Exploring a nanobody against a DUF317 protein

The target is a DUF317 domain-containing protein from Actinomycetes.

Target sequence: MDRRELFTLLRGSGVAESELWIEGVHEPRTSPTEFLFLRKGENGWDTGVAERGVWHVITSSPDEDTACARLLRLAQP

Starting nanobody, numbered sequentially along the chain: EVQLLESGGGEVQPGGSLRLSCAASGFTVDSARMSWYRQAPGKQREWVSTISFLGNTYYAESVKGRFTISRDNAKNTLYLQMSSLRAEDTAVYYCAKAKWPTGGLDFGESRYAYWGQGTLVTVKP

Predicted complex (target, then binder):
Amino acid sequence: MDRRELFTLLRGSGVAESELWIEGVHEPRTSPTEFLFLRKGENGWDTGVAERGVWHVITSSPDEDTACARLLRLAQP
Amino acid sequence: EVQLLESGGGEVQPGGSLRLSCAASGFTVDSARMSWYRQAPGKQREWVSTISFLGNTYYAESVKGRFTISRDNAKNTLYLQMSSLRAEDTAVYYCAKAKWPTGGLDFGESRYAYWGQGTLVTVKP
């Protein structure tokens, strides 16, 4: 799974575009108060939650496929 | 299975205090966006307070300065400390868990997947 597929899946499950930040795919210019994010990290990809301008990394993953699976898991009820 | 069990409701005089509890199971309270809602007789359920995934707190204007939302991760329990209670605070109070950890300033009920049974708070006239 790549980041474009992930974005499609998250939107299909009901997550608002304004609550997502996915590097290279969906990077809103006006940051919302809170969003789920997937971004390039030091040694791979960082997955987490941003709130009030502070980015909190929950998990770092060595490859895009693993990072996408992690973000998808955070967005499940 | 996610379950939410409210307790701590009861009768209280105007100006009194109560602490509501919401015991959670099936998830950890520090991994969730959680809220309190209330429903007075004959009225629609209304938002009271939210604690975000990261611990930031939000309050309806009608309860600011009087109510405090908090959580105890060791007991896996959400709280609502209510003080300076008024007759208009009489309602059934519900604990709720959001579908996912984000939401910002969106306090709509459609964001919440799990609800407790409610606990009755009665503020005597």

Every structure and binding effect described here is computed rather than measured.

Q: How does P101→A, in the nanobody's CDR3 loop, affect binding to the target?

A: Very unfavourably: predicted binding suffers greatly. The proline rests against target L36 and V49, two hydrophobic strand residues, whereas the alanine candidate cannot be placed reliably on the target. The ring probably supplies both nonpolar surface and a fixed bend in the loop. The starting design remains the reference, meaning the best design so far.

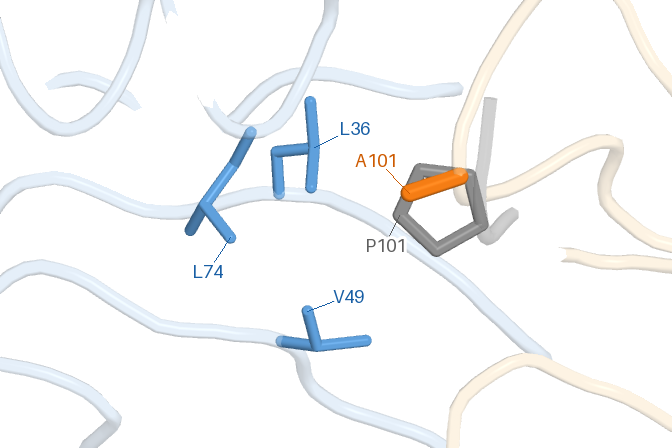
P101→A beside target L36, V49 and L74, with the old side chain gray, the new one orange and target residues blue. Each close-up shows one of several predicted models, with close polar atoms joined by dashes; the text counts only contacts that most of the models share.

Q: What is the expected outcome of Y58→Q, in CDR2, relative to the reference?

A: Binding is likely much impaired, and the replacement is dropped. The tyrosine hydrogen-bonds to target E51 and R52 and lies against that arginine. With glutamine, no dependable binding arrangement emerges. A flexible, neutral amide may offer too little in exchange for the ring.

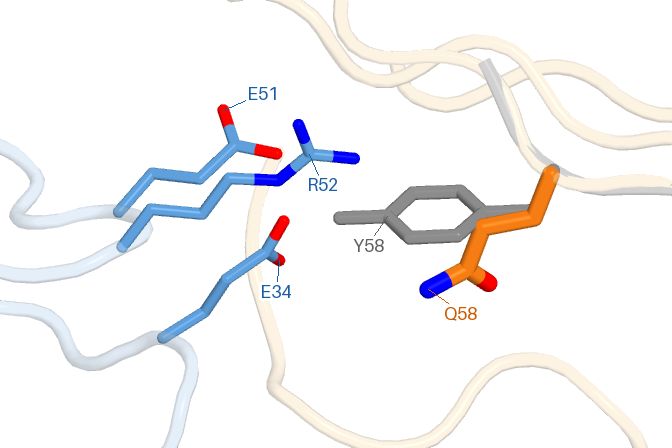
Y58→Q laid onto the earlier design's pose, near target E34, E51 and R52.

Q: Will the target be bound less tightly after T102→V in CDR3?

A: No, the prediction is tighter binding. Threonine hydrogen-bonds to target E19 and sits against target E34, F35 and L36. Valine gives up the hydrogen bond but still touches all of these, and also reaches target V49. It has nearly the same shape, with a methyl in place of the hydroxyl, which probably suits this partly hydrophobic spot. This candidate becomes the reference.

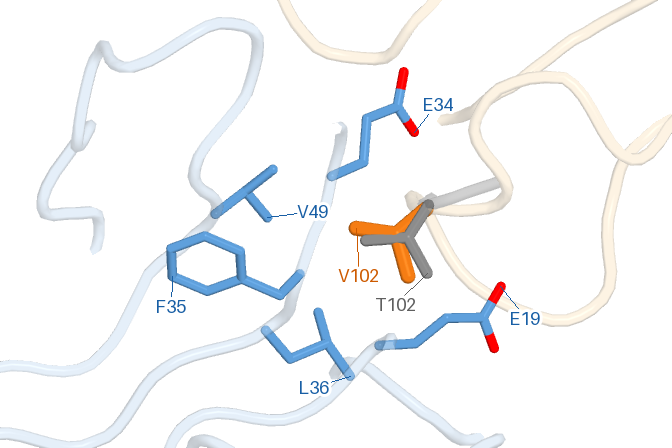
T102→V among target E19, E34, F35, L36 and V49.

Q: What effect does Y58→E, in CDR2, have on binding?

A: A favourable one: predicted binding improves. The tyrosine's hydrogen bonds to target E51 and R52, and its packing against the latter, give way to a salt bridge with target R52. Since the similarly sized but neutral glutamine fares badly, the negative charge is the likely source of the gain. E58 joins V102 in the reference.

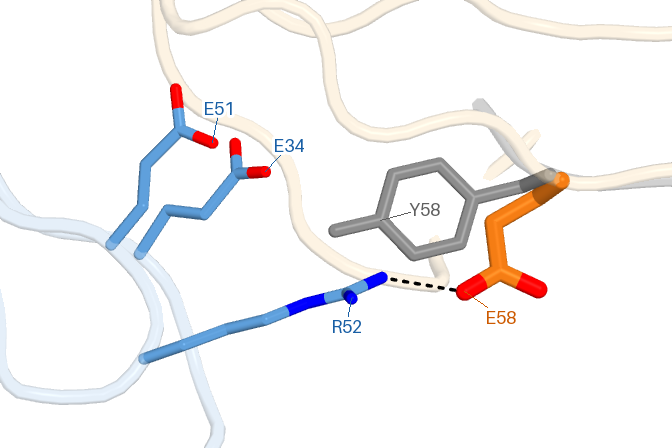
Y58→E with target E34, E51 and R52.

Q: How is L54→Y, in CDR2, expected to compare with the reference?

A: Binding is likely impaired, so leucine stays. It lies against target E51 and H56, both on strands. Tyrosine keeps those contacts and adds a backbone hydrogen bond to target E51, but the neighbouring binder F53 loses touch with target H56. The larger ring may disturb the local fit by more than the new bond repays.

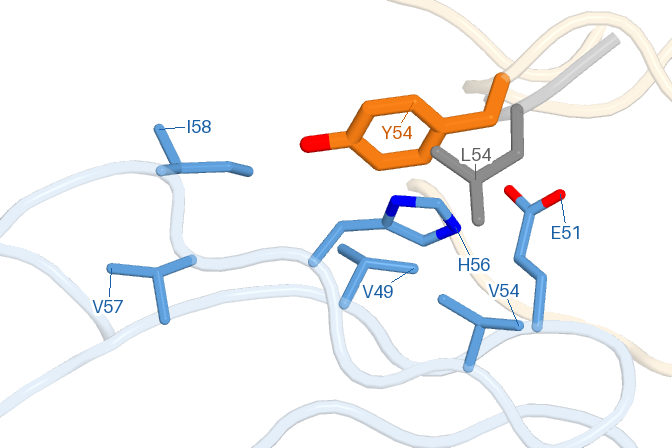
L54→Y near target V49, E51, V54, H56 and I58.

Q: Will the target be held less tightly after P101→N in CDR3?

A: Yes, far less tightly, according to the prediction. Proline's contacts with target L36 and V49 give way to a complex too uncertain to interpret. Asparagine is polar and leaves the backbone freer, so this result, like that for alanine, suggests a need for the rigid, nonpolar ring. Proline is retained.

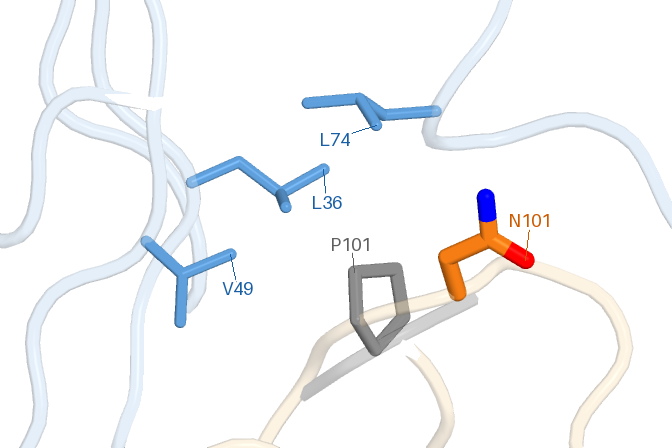
P101→N overlaid on the earlier design's pose, with target L36, V49 and L74.

Q: How does L54→F, in CDR2, affect binding?

A: Unfavourably: modelled binding suffers, and the reference stands. Phenylalanine preserves leucine's contacts with target E51 and H56 and adds target V49, so the contacts alone do not explain the decline. Taken with tyrosine, it hints that a flat ring fits here less well than a smaller, branched chain.

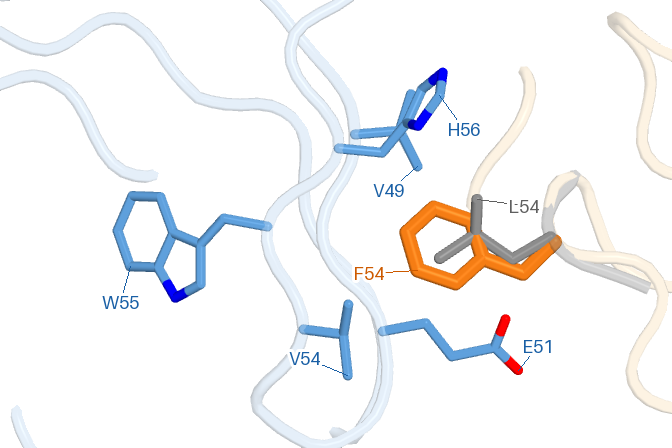
L54→F beside target V49, E51, V54, W55 and H56.

Q: What binding outcome is expected from N56→D in CDR2?

A: Likely a severe loss relative to the reference, which keeps asparagine. That residue hydrogen-bonds to target E51 and leans on target R52, while the aspartate candidate has no convincing placement. Aspartate lacks the amide's hydrogen-bond donor, and its negative charge is probably repelled by target E51.

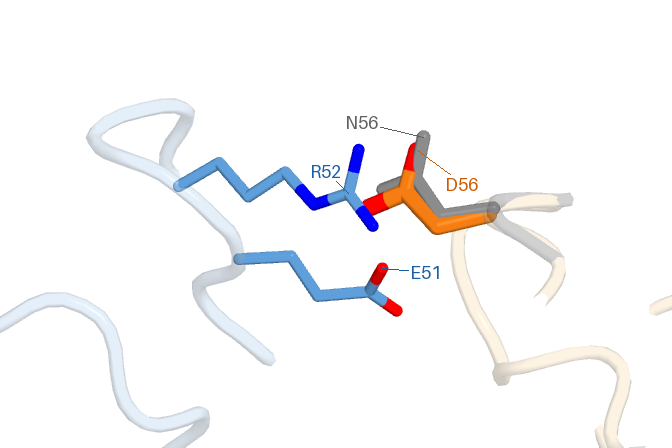
N56→D superimposed on the earlier design's pose, next to target E51 and R52.

Q: Will the target be bound less tightly after R33→K in CDR1?

A: Yes, computed binding is weaker, and arginine stays. Either side chain forms a salt bridge with target E34. With lysine, however, binder G104 loses its backbone hydrogen bond to that glutamate, and binder F53 no longer touches target H56. Keeping the charge is apparently not enough to preserve the surrounding geometry.

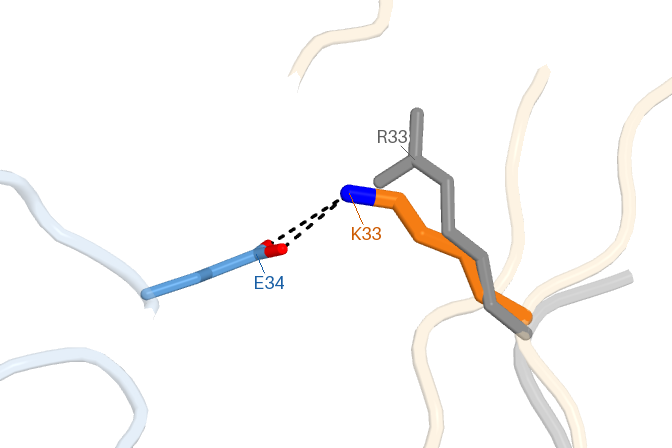
R33→K with target E34.

Q: What does G104→Q, in CDR3, do to binding?

A: Predicted binding suffers badly, so glycine is kept. It makes a backbone hydrogen bond to target E34, and with glutamine the nanobody's position becomes uncertain. Glycine can adopt backbone angles that other residues resist, so a side chain here may distort the turn or crowd the target.

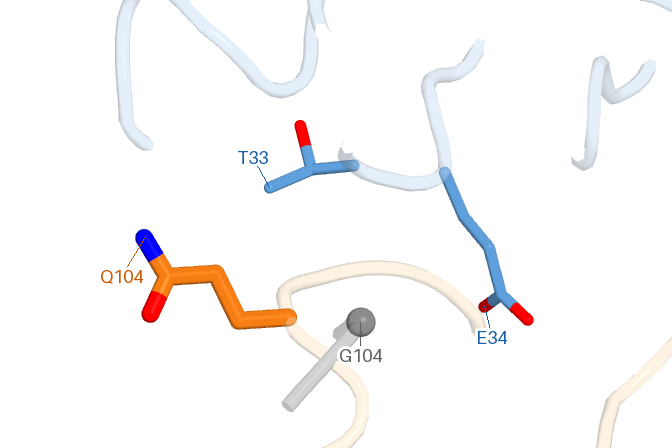
G104→Q beside target T33 and E34.

Q: Relative to the reference, what is expected of Y114→W in CDR3?

A: Binding is likely far weaker, and the replacement is discarded. Tyrosine rests on P77, the last residue of the target sequence, in a common pairing of an aromatic ring with proline. The tryptophan candidate yields no trustworthy complex. Its bulk may be responsible, though this small contact hardly explains so large a loss.

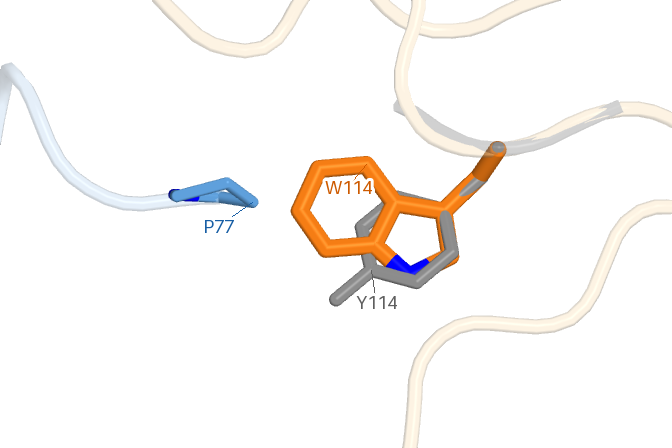
Y114→W laid onto the earlier design's pose, beside target P77.

Q: Does L54→R, in CDR2, loosen the hold on the target?

A: Yes, the predicted hold is much looser. Leucine fits against target E51 and H56, but with arginine no clear binding mode is found. Although the target glutamate might seem a partner for a positive charge, the position appears to prefer compact, nonpolar packing. Leucine again stays.

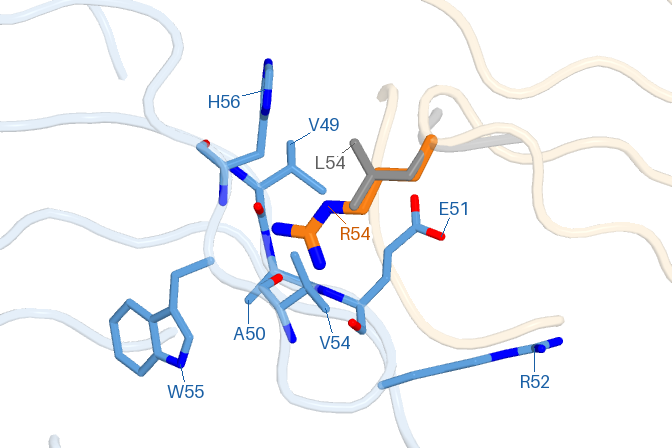
L54→R overlaid on the earlier design's pose, near target V49, E51, R52, V54 and H56.

Q: How does V102→R, in CDR3, affect binding?

A: Very unfavourably: computed binding falls sharply, and valine is retained. It nestles among target E19, E34, F35 and L36, whereas the arginine candidate cannot be positioned with any assurance. Despite the acidic neighbours, there is probably too little room for a long, charged side chain.

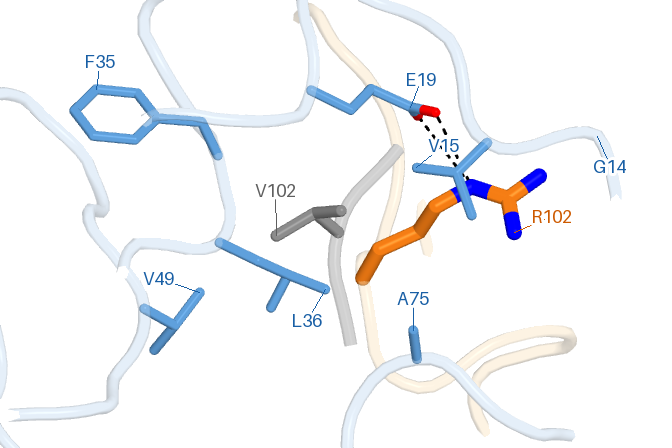
V102→R among target V15, E19, F35, L36, V49 and A75.

Q: What is the expected outcome of N56→K, in CDR2, against the reference?

A: Binding is likely much impaired, leaving the reference unchanged. Asparagine bonds to target E51 and touches target R52, but lysine gives no reliable picture of the interface. It may be too long, or be repelled by the target arginine. With aspartate also faring poorly, a neutral residue seems best beside this pair of opposite charges.

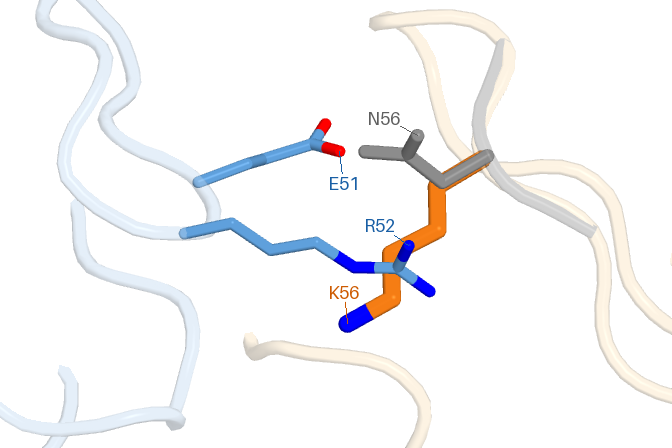
N56→K superimposed on the earlier design's pose, with target E51 and R52.

Q: Will the target be bound less tightly after F53→Y in CDR2?

A: No, more tightly, as modelled. Phenylalanine contacts target V49, H56 and I58. Tyrosine keeps the hydrophobic contacts with target V49 and I58, leaves the histidine and gains a backbone hydrogen bond to target E51. The salt bridge between binder R33 and target E34 disappears, so the benefit may come from a small shift in how the loops sit. Y53 is carried into the reference.

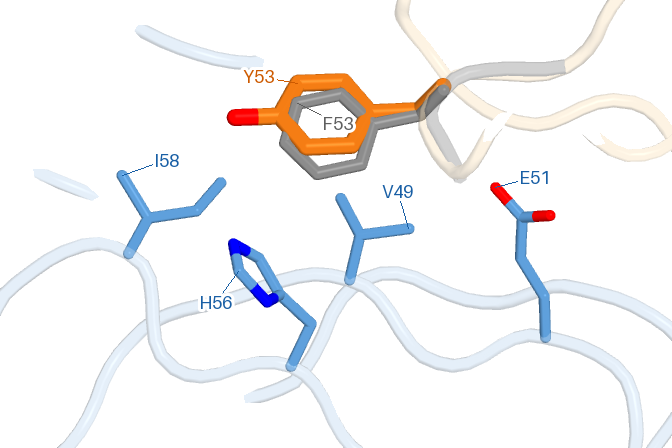
F53→Y with target V49, E51, H56 and I58.

Q: What effect does S52→M, in CDR2, have on binding?

A: An unfavourable one: predicted binding suffers, and serine stays. Its hydrogen bond to target E51 is exchanged for methionine packing against target E34 and E51. Binder R33 regains its salt bridge and binder N56 now rests against target E51, but binder P101 parts from target V49. A small hydroxyl probably suits this acidic patch better than a long, nonpolar chain.

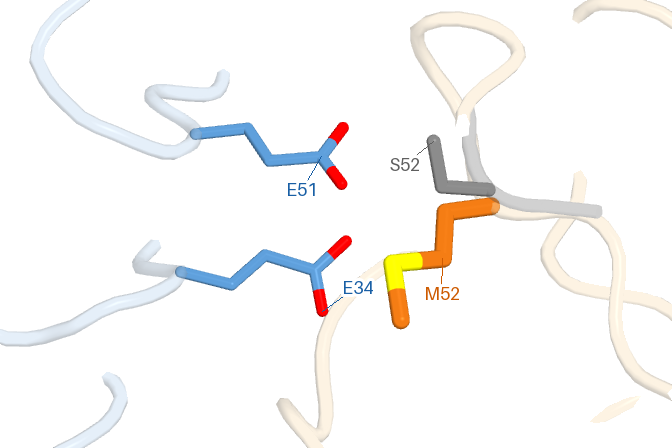
S52→M beside target E34 and E51.

Q: How is W100→S, in CDR3, expected to compare with the reference?

A: Binding is likely far weaker, so tryptophan is kept. It covers target G14, V15 and A75 and hydrogen-bonds to target E19, while serine only grazes target L36. A new contact between binder P101 and target L74 appears to be little compensation for the broad ring.

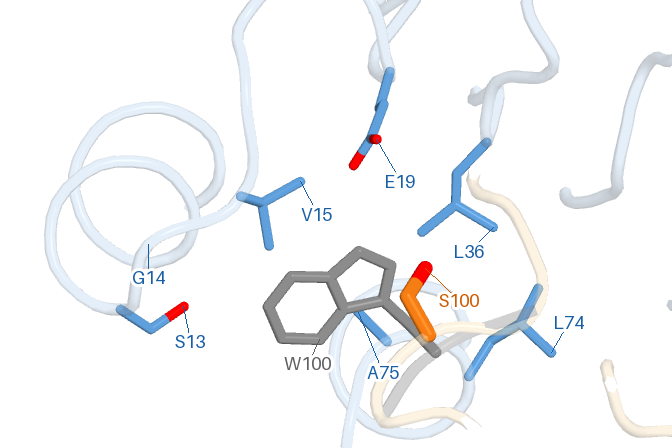
W100→S near target G14, V15, E19, L36, L74 and A75.

Q: Will the current reference hold the target less tightly after N56→D in CDR2?

A: Yes, predicted binding is much weaker, as it is before Y53 enters the design. Asparagine still bonds to target E51 and touches target R52, and aspartate again leaves the complex unresolved. Repulsion from the target glutamate remains a plausible cause, and asparagine stays.

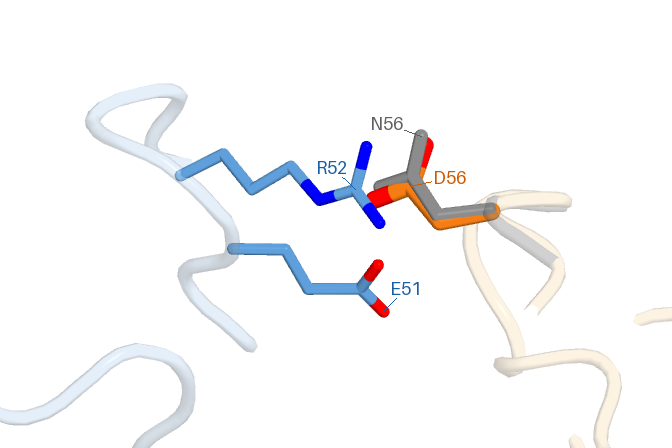
N56→D laid onto the earlier design's pose, beside target E51 and R52.

Q: What does V102→Y, in CDR3, do to binding?

A: Modelled binding suffers greatly, and the candidate is set aside. Valine is surrounded by target E19, E34, F35, L36 and V49, while tyrosine produces no credible placement. As with arginine, the likeliest explanation is a side chain too large for the space.

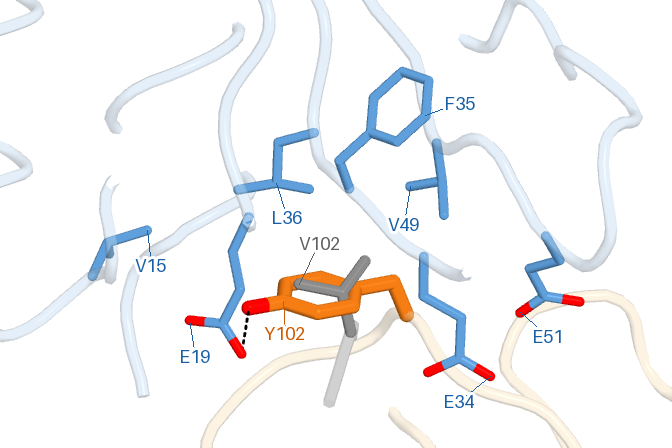
V102→Y among target V15, E19, E34, F35, L36, V49 and E51.

Q: Which design is best overall?

A: The one carrying T102→V + Y58→E + F53→Y. It is predicted to bind far better than the starting nanobody, although confidence in its modelled interface is only moderate.

Final sequence: EVQLLESGGGEVQPGGSLRLSCAASGFTVDSARMSWYRQAPGKQREWVSTISYLGNTEYAESVKGRFTISRDNAKNTLYLQMSSLRAEDTAVYYCAKAKWPVGGLDFGESRYAYWGQGTLVTVKP

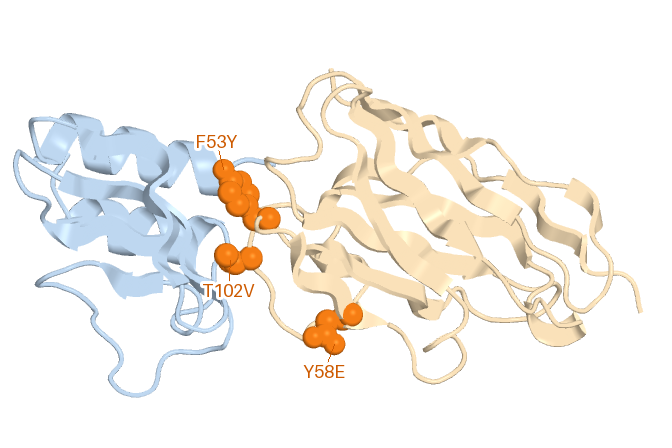
The whole final complex, with the target pale blue, the binder pale orange and the side chains that differ from the start as orange spheres.

Q: What does this target want from a binder?

A: The predictions favour an interface carried by CDR3 and CDR2. In CDR3, they favour a broad tryptophan at 100 over target G14, V15 and A75, a rigid proline at 101 on target L36 and V49, and a small hydrophobic valine at 102. Binder G103 and G104 make backbone hydrogen bonds to target E34, binder R111 pairs with target E19, and binder Y114 meets target P77, though positions 103 and 111 are untested.

In CDR2, they favour a small serine at 52 and a neutral asparagine at 56 to hydrogen-bond with target E51. Around these sit a tyrosine at 53 against target V49 and I58, a compact leucine at 54 against target E51 and H56, and a negative charge at 58 facing target R52.

The predictions weigh against extra bulk at binder positions 52, 54, 102, 104 and 114, a charge of either sign at 56, glutamine at 58, lysine at 33, and giving up the rings at 100 and 101. An added contact or a nearby opposite charge does not by itself improve predicted binding, and the side chain apparently has to fit the available space as well.